# Side-chain swaps in a nanobody against Lipoprotein

Target, Lipoprotein: MKKLPHLIGYAVVAATAGLIASCGTTVDSSDHTKHESSSAPSTTRTAGTPSAADVLGPPGVVPLTTPQPPAKLIVDPPIPEALAKGQVFIQYRAENLRIEPVFGPEALKVTPRIGHIHVVVDGAPWHWADASGEPVILVGLPPGPHKVEIILADANHHPLDHVTADFVVP

Starting nanobody, numbered sequentially along the chain: ELQLVESGGGLVQAGGSLTVSCAASGFNLRDDFMHWSRQAPGKERELVATISLFDSINYADTVKGRFTISRDNAKNTLYLQMNSLKPEDTAMYYCARTPLSGPNGIYWGQGTQVTVSG

This is the structural model for those sequences.
């Protein structure tokens, strides 16, 4: 790629790992409720299959009514074992912000705050958003010093915090 | 409504200095990744200098130590101060914006010509 030689050569691999969300399992369901008809006496499900509300409780996201504490980005150094092989794995987490793939100005009106990260490699003129919550993975960077800027943003892409990771690819 | 307007280009002698500017409207410069690129006749556009939202600055090796990128957030204006100019710096200089909200979109100005004689 002719334009890439003017920039630092790299490859970006977005890791899309399926996460297993495990909730409490309900006991058997002895009946099927297809339609709620006014002629049927039961508007409730048969005992033994709790509803989503019964298991999960009230929604964890509510309208914003008071100021929230500042969001903070915590970034680990690249994992040394992988870096020794020229592969960059950077784990991160956010405080006072949930990483969720929900975007737009209406998503600013909730608590806990929702957001994601943006990643910039070596000051490139482009970047990407990552709402997976998975580590940042970079492969194919040339040997030598590199800089990765990770930017925590709200659901409308307003920056909230940032960390720069400096490292050397052998 | 979003606009990037470059200015300050012109003819300059080798060894001279020139500052080009980029006035932005319709957005706040401080919220976006900004950069300067240039394109010489018959060549591909190349990155010259970048400035991140948090003032992380990078330069192409060919301009390090001679060029300085900066911005004035109050005037919503991006600058490129070019010193020790060489004939090989002759190019159309473009201001560009990459917003956080559009990470795959680069928005270009129309450019300003810099010609270095000698």
């Amino acid at each position: 790629m002719k334009k890439l030689p003017h920039l630092i050569g790299y490859a970006v691999v977005a890791a899309t790992a399926g996460l297993i969300a495990s909730c409490g399992t309900t006991v058997d369901s002895s009946d099927h409720t297809k339609h709620e008809s006014s002629s049927a006496p039961s508007t409730t499900r048969t005992a033994g299959t709790p509803s989503a509300a019964d298991v999960l409780g009230p929604p964890g996201v509510v309208p914003l009514t008071t100021p929230q504490p500042p969001a903070k980005l915590i970034v680990d150094p690249p994992i040394p074992e992988a870096l020794a092989k020229g592969q960059v794995f950077i784990q991160y987490r956010a405080e006072n912000l949930r990483i969720e793939p929900v975007f737009g100005p209406e998503a600013l009106k909730v608590t806990p705050r929702i957001g994601h990260i943006h990643v910039v490699v070596d000051g490139a003129p482009w970047h990407w958003a990552d709402a997976s919550g998975e580590p940042v993975i970079l492969v194919g960077l040339p040997p030598g010093p590199h800089k990765v800027e990770i930017i925590l943003a709200d659901a409308n892409h307003h920056p909230l915090d940032h960390v720069t990771a400096d490292f050397v690819v052998p | 409504e979003l606009q990037l307007v470059e200015s300050g280009g012109g003819l300059v002698q080798a060894g001279g200095s020139l500052t080009v500017s980029c006035a932005a409207s319709g957005f706040n410069l401080r919220d976006d990744f900004m950069h300067w690129s240039r394109q010489a006749p018959g060549k591909e556009r190349e990155l010259v200098a970048t400035i991140s939202l948090f003032d992380s600055i990078n330069y192409a090796d060919t301009v390090k130590g001679r060029f300085t990128i900066s911005r004035d957030n109050a005037k919503n204006t991006l600058y490129l101060q070019m010193n020790s100019l060489k004939p090989e710096d002759t190019a159309m200089y473009y201001c560009a914006r990459t917003p956080l909200s559009g990470p795959n979109g680069i928005y270009w100005g129309q450019g300003t010509q810099v010609t270095v004689s000698g």

All structures and binding outcomes here are computed predictions, not measurements.

## Leucine 100 to proline, isoleucine 106 to valine

Against the target, the Pro100/Val106 form is predicted to perform worse than the starting design, which remains the incumbent. In the binder's CDR3 loop, Leu100 rests on target His118, His157 and Pro159, while Ile106 grazes target Pro125. The variant cannot be placed reliably. Proline may constrain the loop, but the two swaps are not separated.

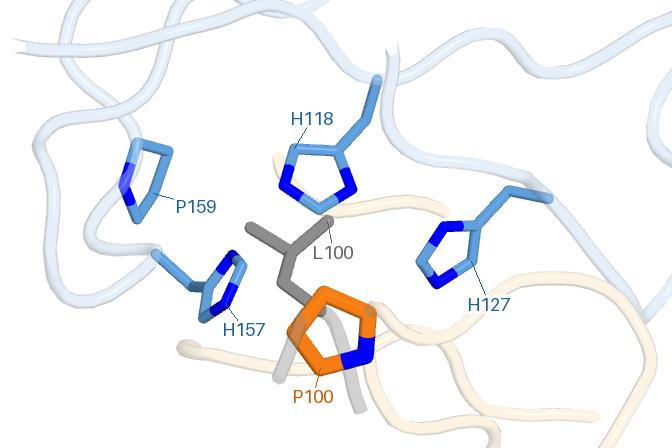
Leucine 100 to proline, overlaid on the incumbent's pose near target His118, His157 and Pro159, with the old side chain gray, the new orange and target residues blue. Only one of the repeated predictions is pictured each time, with dashes for its possible hydrogen bonds; some don't hold up in repeat predictions, and the text doesn't count them.

## Leucine 100 to glutamate, isoleucine 106 to valine

Glu100/Val106 versus the incumbent gives a large predicted advantage to the incumbent. Again no dependable binding position emerges. Since the previous variant shares Val106, the steeper drop points to glutamate, whose charge may be costly to bury where leucine meets the target's histidines and Pro159.

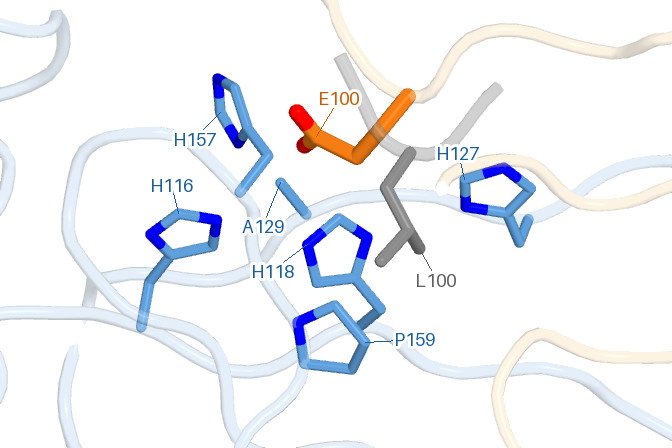
Leucine 100 to glutamate, beside target His118, His127, His157 and Pro159.

## Threonine 98 to phenylalanine, isoleucine 106 to phenylalanine

Given these two CDR3 phenylalanines, the binder is predicted to bind worse than the incumbent. Binder Thr98 hydrogen-bonds to the backbone of target Pro125, which a phenylalanine side chain cannot do. Two rings might also crowd that spot, though the variant's placement is too uncertain to tell.

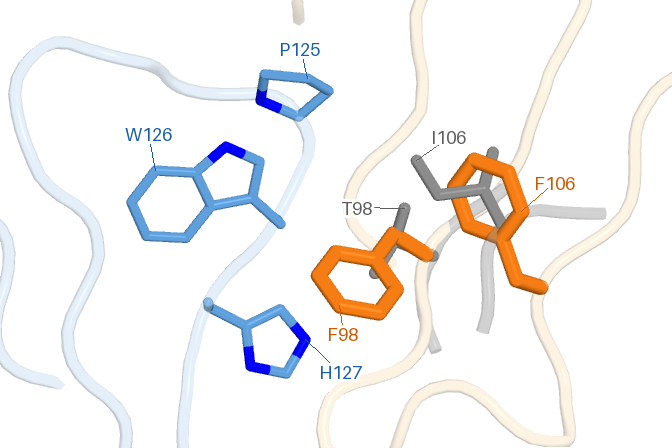
Threonine 98 and isoleucine 106 to phenylalanine, overlaid on the incumbent's pose near target Pro125, Trp126 and His127.

## Leucine 100 to threonine, proline 103 to tyrosine

The Thr100/Tyr103 form performs worse than the incumbent in the prediction, with no well-defined docking. Threonine has less reach than leucine toward target His118 and Pro159, and tyrosine replaces a rigid CDR3 proline lying against target His127. Either swap could be responsible.

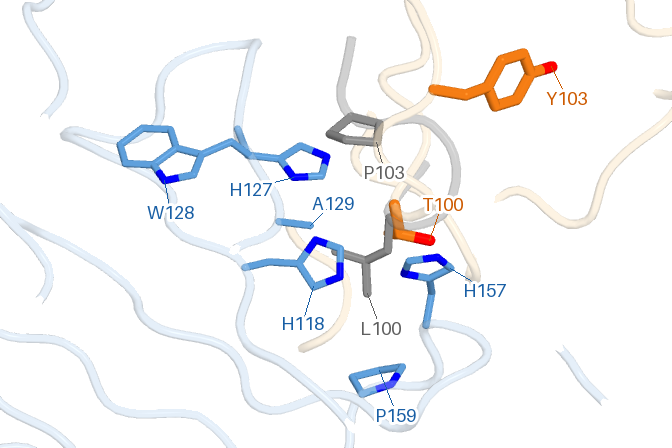
Leucine 100 to threonine and proline 103 to tyrosine, with target His118, His127, His157 and Pro159.

## Serine 52 to arginine, serine 56 to aspartate

Between Arg52/Asp56 and the incumbent, computed binding strongly favors the incumbent. In the binder's CDR2, Ser52 hydrogen-bonds to target Glu149 and Ser56 to target Lys147. The new charges look complementary, yet no trustworthy complex results. The fit of small hydroxyl groups may matter more here than charge pairing.

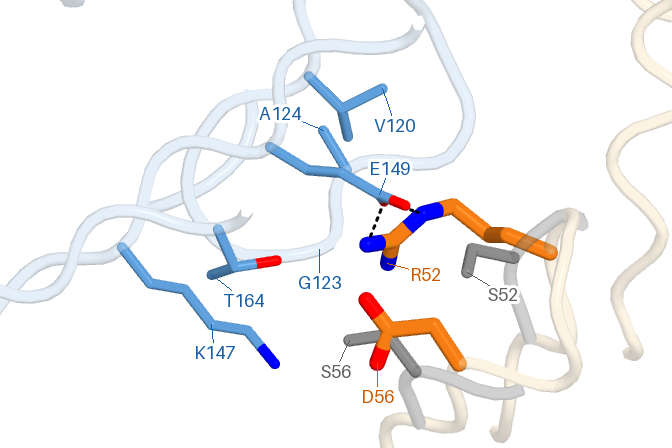
Serine 52 to arginine and serine 56 to aspartate, near target Lys147, Glu149 and Thr164.

## Phenylalanine 54 to leucine, leucine 100 to tyrosine

With Leu54 and Tyr100, the binder is expected to bind worse. Its CDR2 Phe54 lies across target Ile151, Pro159 and His162. Leucine offers less surface there, while tyrosine adds bulk near target His118. The variant's position is unresolved, so both explanations remain guesses.

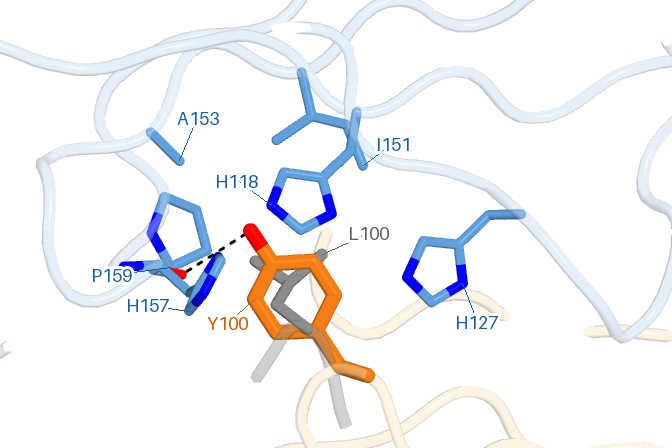
Leucine 100 to tyrosine, among target His118, Ile151, His157 and Pro159.

## Isoleucine 106 to leucine

The Leu106 form is predicted to perform on a par with the incumbent and is not kept. Leucine settles against target Pro125, which isoleucine only brushes, but binder Pro103 loses contact with target His127. Gain and loss may cancel.

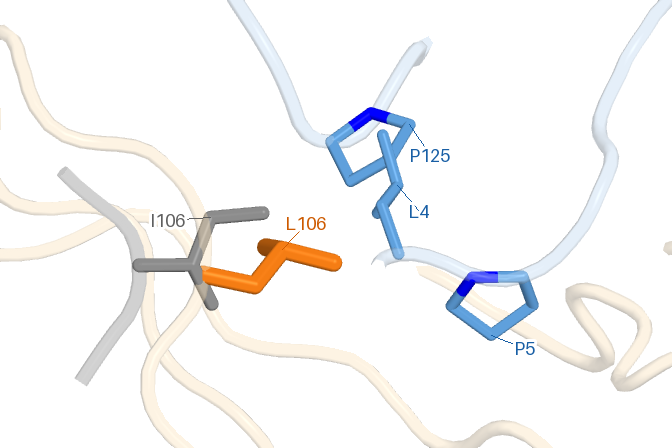
Isoleucine 106 to leucine, with target Leu4, Pro5 and Pro125.

## Phenylalanine 33 to tryptophan, phenylalanine 54 to asparagine

Trp33/Asn54 versus the incumbent leaves the incumbent far ahead in modelled binding, and the variant finds no convincing placement. The binder's CDR1 Phe33 sits against target Val120, His127 and Ile151, where tryptophan may be too large. Asparagine also trades the binder's Phe54 ring for a small polar group on a largely nonpolar patch.

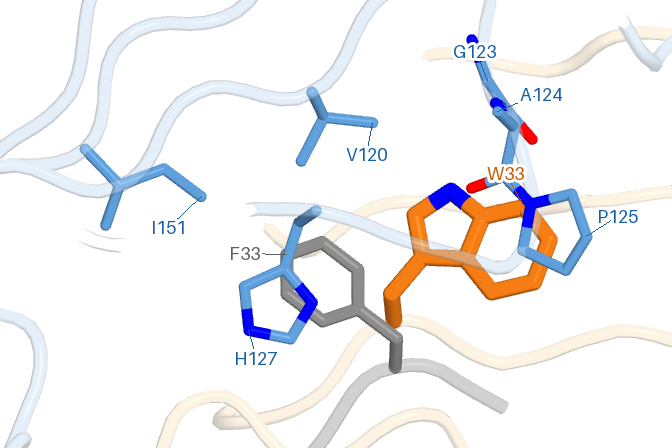
Phenylalanine 33 to tryptophan, beside target Val120, His127 and Ile151.

## Phenylalanine 33 to histidine, isoleucine 57 to tyrosine

If the binder takes His33 and Tyr57, it is predicted to bind worse than the incumbent. Histidine brings polarity toward target Val120 and Ile151, a plausible cost. Binder Ile57, in CDR2, only skims target Lys147, but without a reliable structure its swap cannot be dismissed.

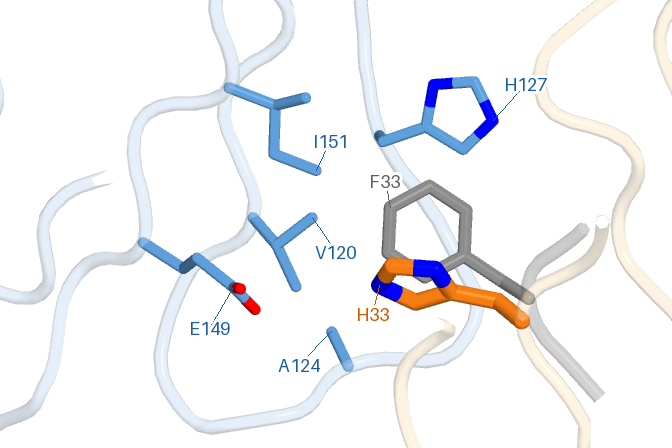
Phenylalanine 33 to histidine, near target Val120, His127, Glu149 and Ile151.

## Asparagine 58 to tyrosine

The Tyr58 form is predicted to outperform the incumbent and replaces it. At this CDR2 position, asparagine touches target Gly123, whereas tyrosine covers both Asp122 and Gly123. Glycine leaves the loop backbone accessible, which probably suits a flat ring. Elsewhere, binder Thr98 gains packing against target Pro125, and binder Pro103 leaves target His127.

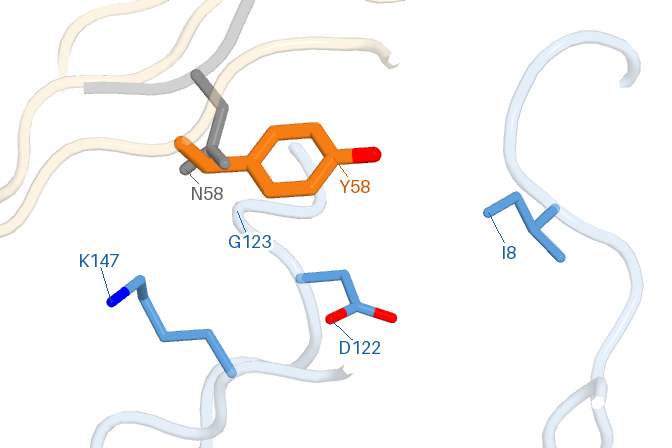
Asparagine 58 to tyrosine, with target Asp122, Gly123 and Lys147.

## Histidine 35 to glycine

Gly35 versus the new incumbent gives the incumbent a wide predicted lead. Binder His35, in CDR1, leans on target Pro125, while glycine holds no consistent target contact. Binder framework residue Leu47 picks up Pro125, and binder Glu44 loses target His6. Removing the ring probably leaves a gap that Leu47 cannot fill, and may loosen the nanobody's backbone.

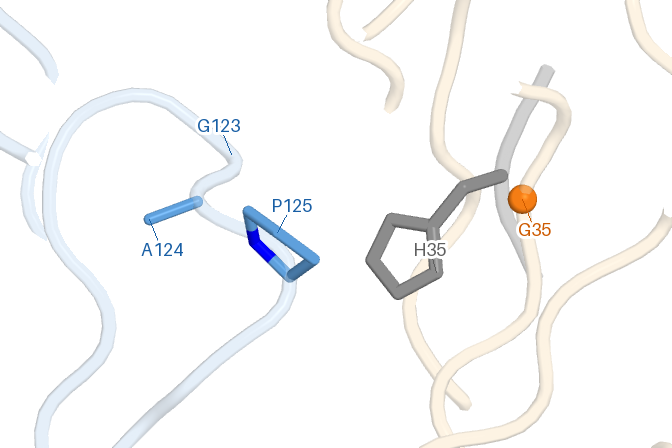
Histidine 35 to glycine, beside target Gly123, Ala124 and Pro125.

## Phenylalanine 33 to leucine, serine 56 to threonine

Given Leu33 and Thr56, the binder is expected to bind better than the incumbent, and both swaps carry forward. Leucine keeps target Val120 and His127 but gives up Ile151. In the Tyr58 incumbent, binder Ser56 has only glancing contact with target Glu149 and Thr164; threonine packs against both and hydrogen-bonds to Glu149. Its methyl group may help orient the hydroxyl, although the credit belongs to the pair.

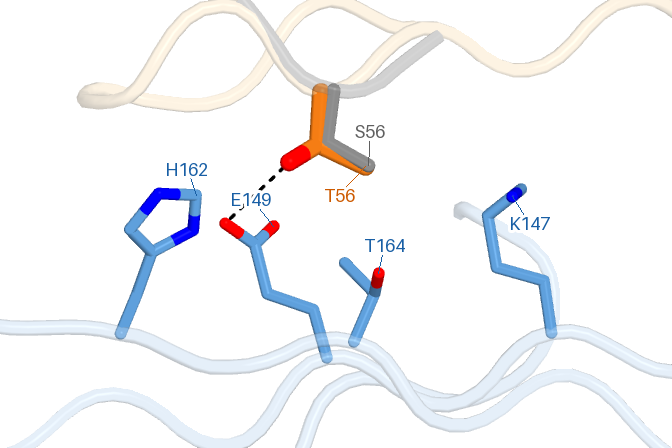
Serine 56 to threonine, near target Lys147, Glu149, His162 and Thr164.

## Phenylalanine 54 to proline

The Pro54 form is computed to perform far worse than the incumbent. Phenylalanine spans target Ile151, Pro159, Asp161 and His162. Proline retains only His162, and the binder shifts on the target. This lone swap suggests that the ring is an anchor, though proline may also distort CDR2.

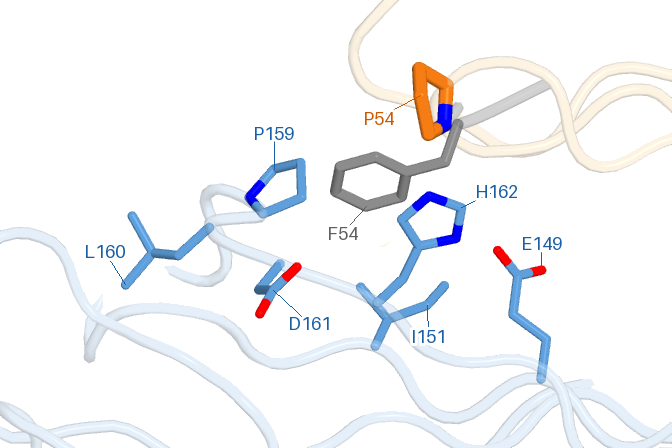
Phenylalanine 54 to proline, with target Ile151, Pro159, Asp161 and His162.

## Leucine 100 to histidine, isoleucine 106 to aspartate

His100/Asp106 versus the incumbent is a predicted tie, so the incumbent stays. Its Leu100 now contacts target His118, His127 and Pro159; histidine keeps His118 and hydrogen-bonds to the target's His157 backbone. Aspartate trades target Pro125 for Lys3 and Leu4.

Binder His35 and Thr56 gain hydrogen bonds to the target's Gly123 backbone and His162, respectively. Binder Asn104 meets target Trp126, while binder Leu33 loses target His127. The new polar contacts may only repay the lost packing.

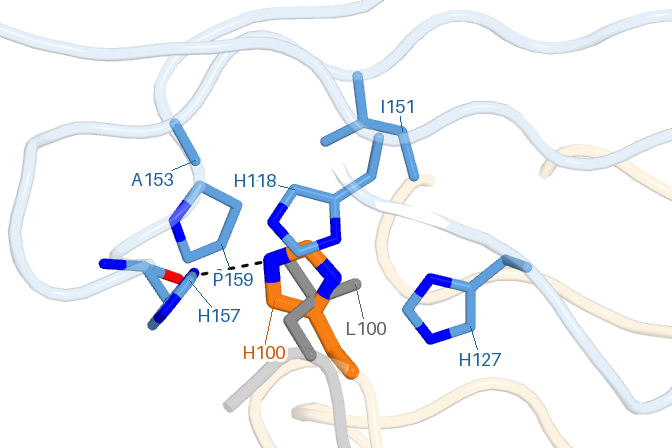
Leucine 100 to histidine, among target His118, His127, His157 and Pro159.

## Serine 52 to arginine, phenylalanine 54 to leucine

With Arg52 and Leu54, the binder is expected to bind far worse, and it cannot be docked with confidence. The swaps remove both the hydroxyl that bonds to target Glu149 and the ring covering target Ile151 and Pro159. Both Arg52 variants fall steeply, hinting that arginine is too long here, but neither tests it alone.

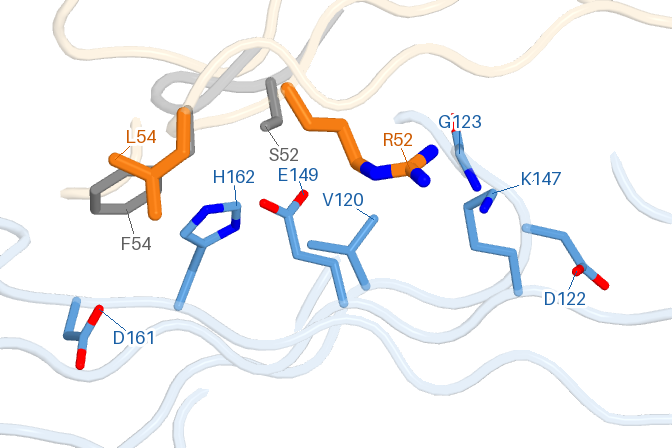
Serine 52 to arginine and phenylalanine 54 to leucine, overlaid on the incumbent's pose near target Glu149, Asp161 and His162.

## Proline 99 to serine, isoleucine 106 to valine

The Ser99/Val106 form is predicted to perform better than the incumbent, and both swaps are kept. Serine preserves proline's backbone hydrogen bond to target His127, and valine, like isoleucine in the incumbent, rests on target Pro125. Binder His35 gains a hydrogen bond to the target's Gly123 backbone, while binder Leu33 loses target His127. The swapped residues' own contacts do not explain the gain; a more flexible CDR3 may seat better.

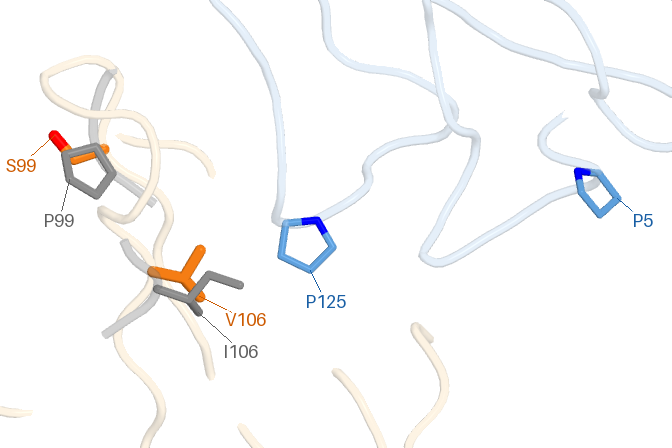
Proline 99 to serine and isoleucine 106 to valine, with target Pro5 and Pro125.

## The resulting design and what the target favors

The best design carries Leu33, Thr56, Tyr58, Ser99 and Val106. It is predicted to bind far better than the start, with a confidently modelled interface.

Final sequence: ELQLVESGGGLVQAGGSLTVSCAASGFNLRDDLMHWSRQAPGKERELVATISLFDTIYYADTVKGRFTISRDNAKNTLYLQMNSLKPEDTAMYYCARTSLSGPNGVYWGQGTQVTVSG

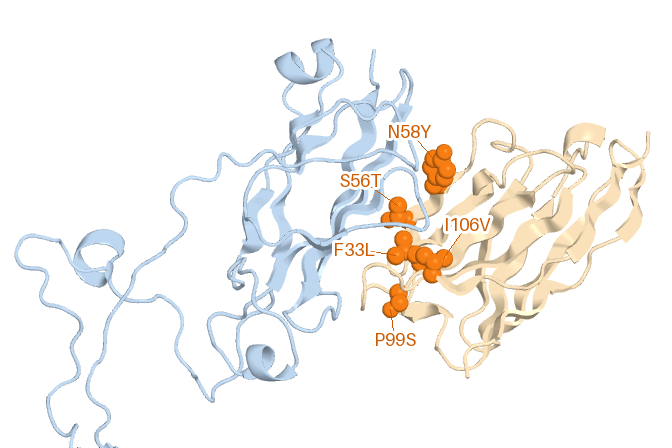
The whole final complex, with the target pale blue, the binder pale orange and side chains that differ from the start as orange spheres.

The predictions favor two aromatic rings in the binder's CDR2: Phe54 across target Ile151 and Pro159 through His162, and Tyr58 over target Asp122 and Gly123. Alongside them, they favor small hydroxyl side chains, binder Ser52 and Thr56, bonding to target Glu149.

The target loop from Gly123 to Pro125 appears to want packing plus hydrogen bonds to its backbone, supplied by binder His35, Thr50 and Thr98. Modest nonpolar side chains suit binder positions 33, 100 and 106, facing target Val120, His118 and Pro125 respectively, although His100 with Asp106 is tolerated. Leu33 with Thr56, and Ser99 with Val106, are supported only as pairs.

The predictions argue most clearly against stripping the binder's His35 to glycine or turning its Phe54 into proline. On the weaker evidence of paired swaps, they also discourage arginine at binder position 52, tryptophan or histidine at 33, phenylalanine at 98, and proline, threonine, tyrosine or especially glutamate at 100.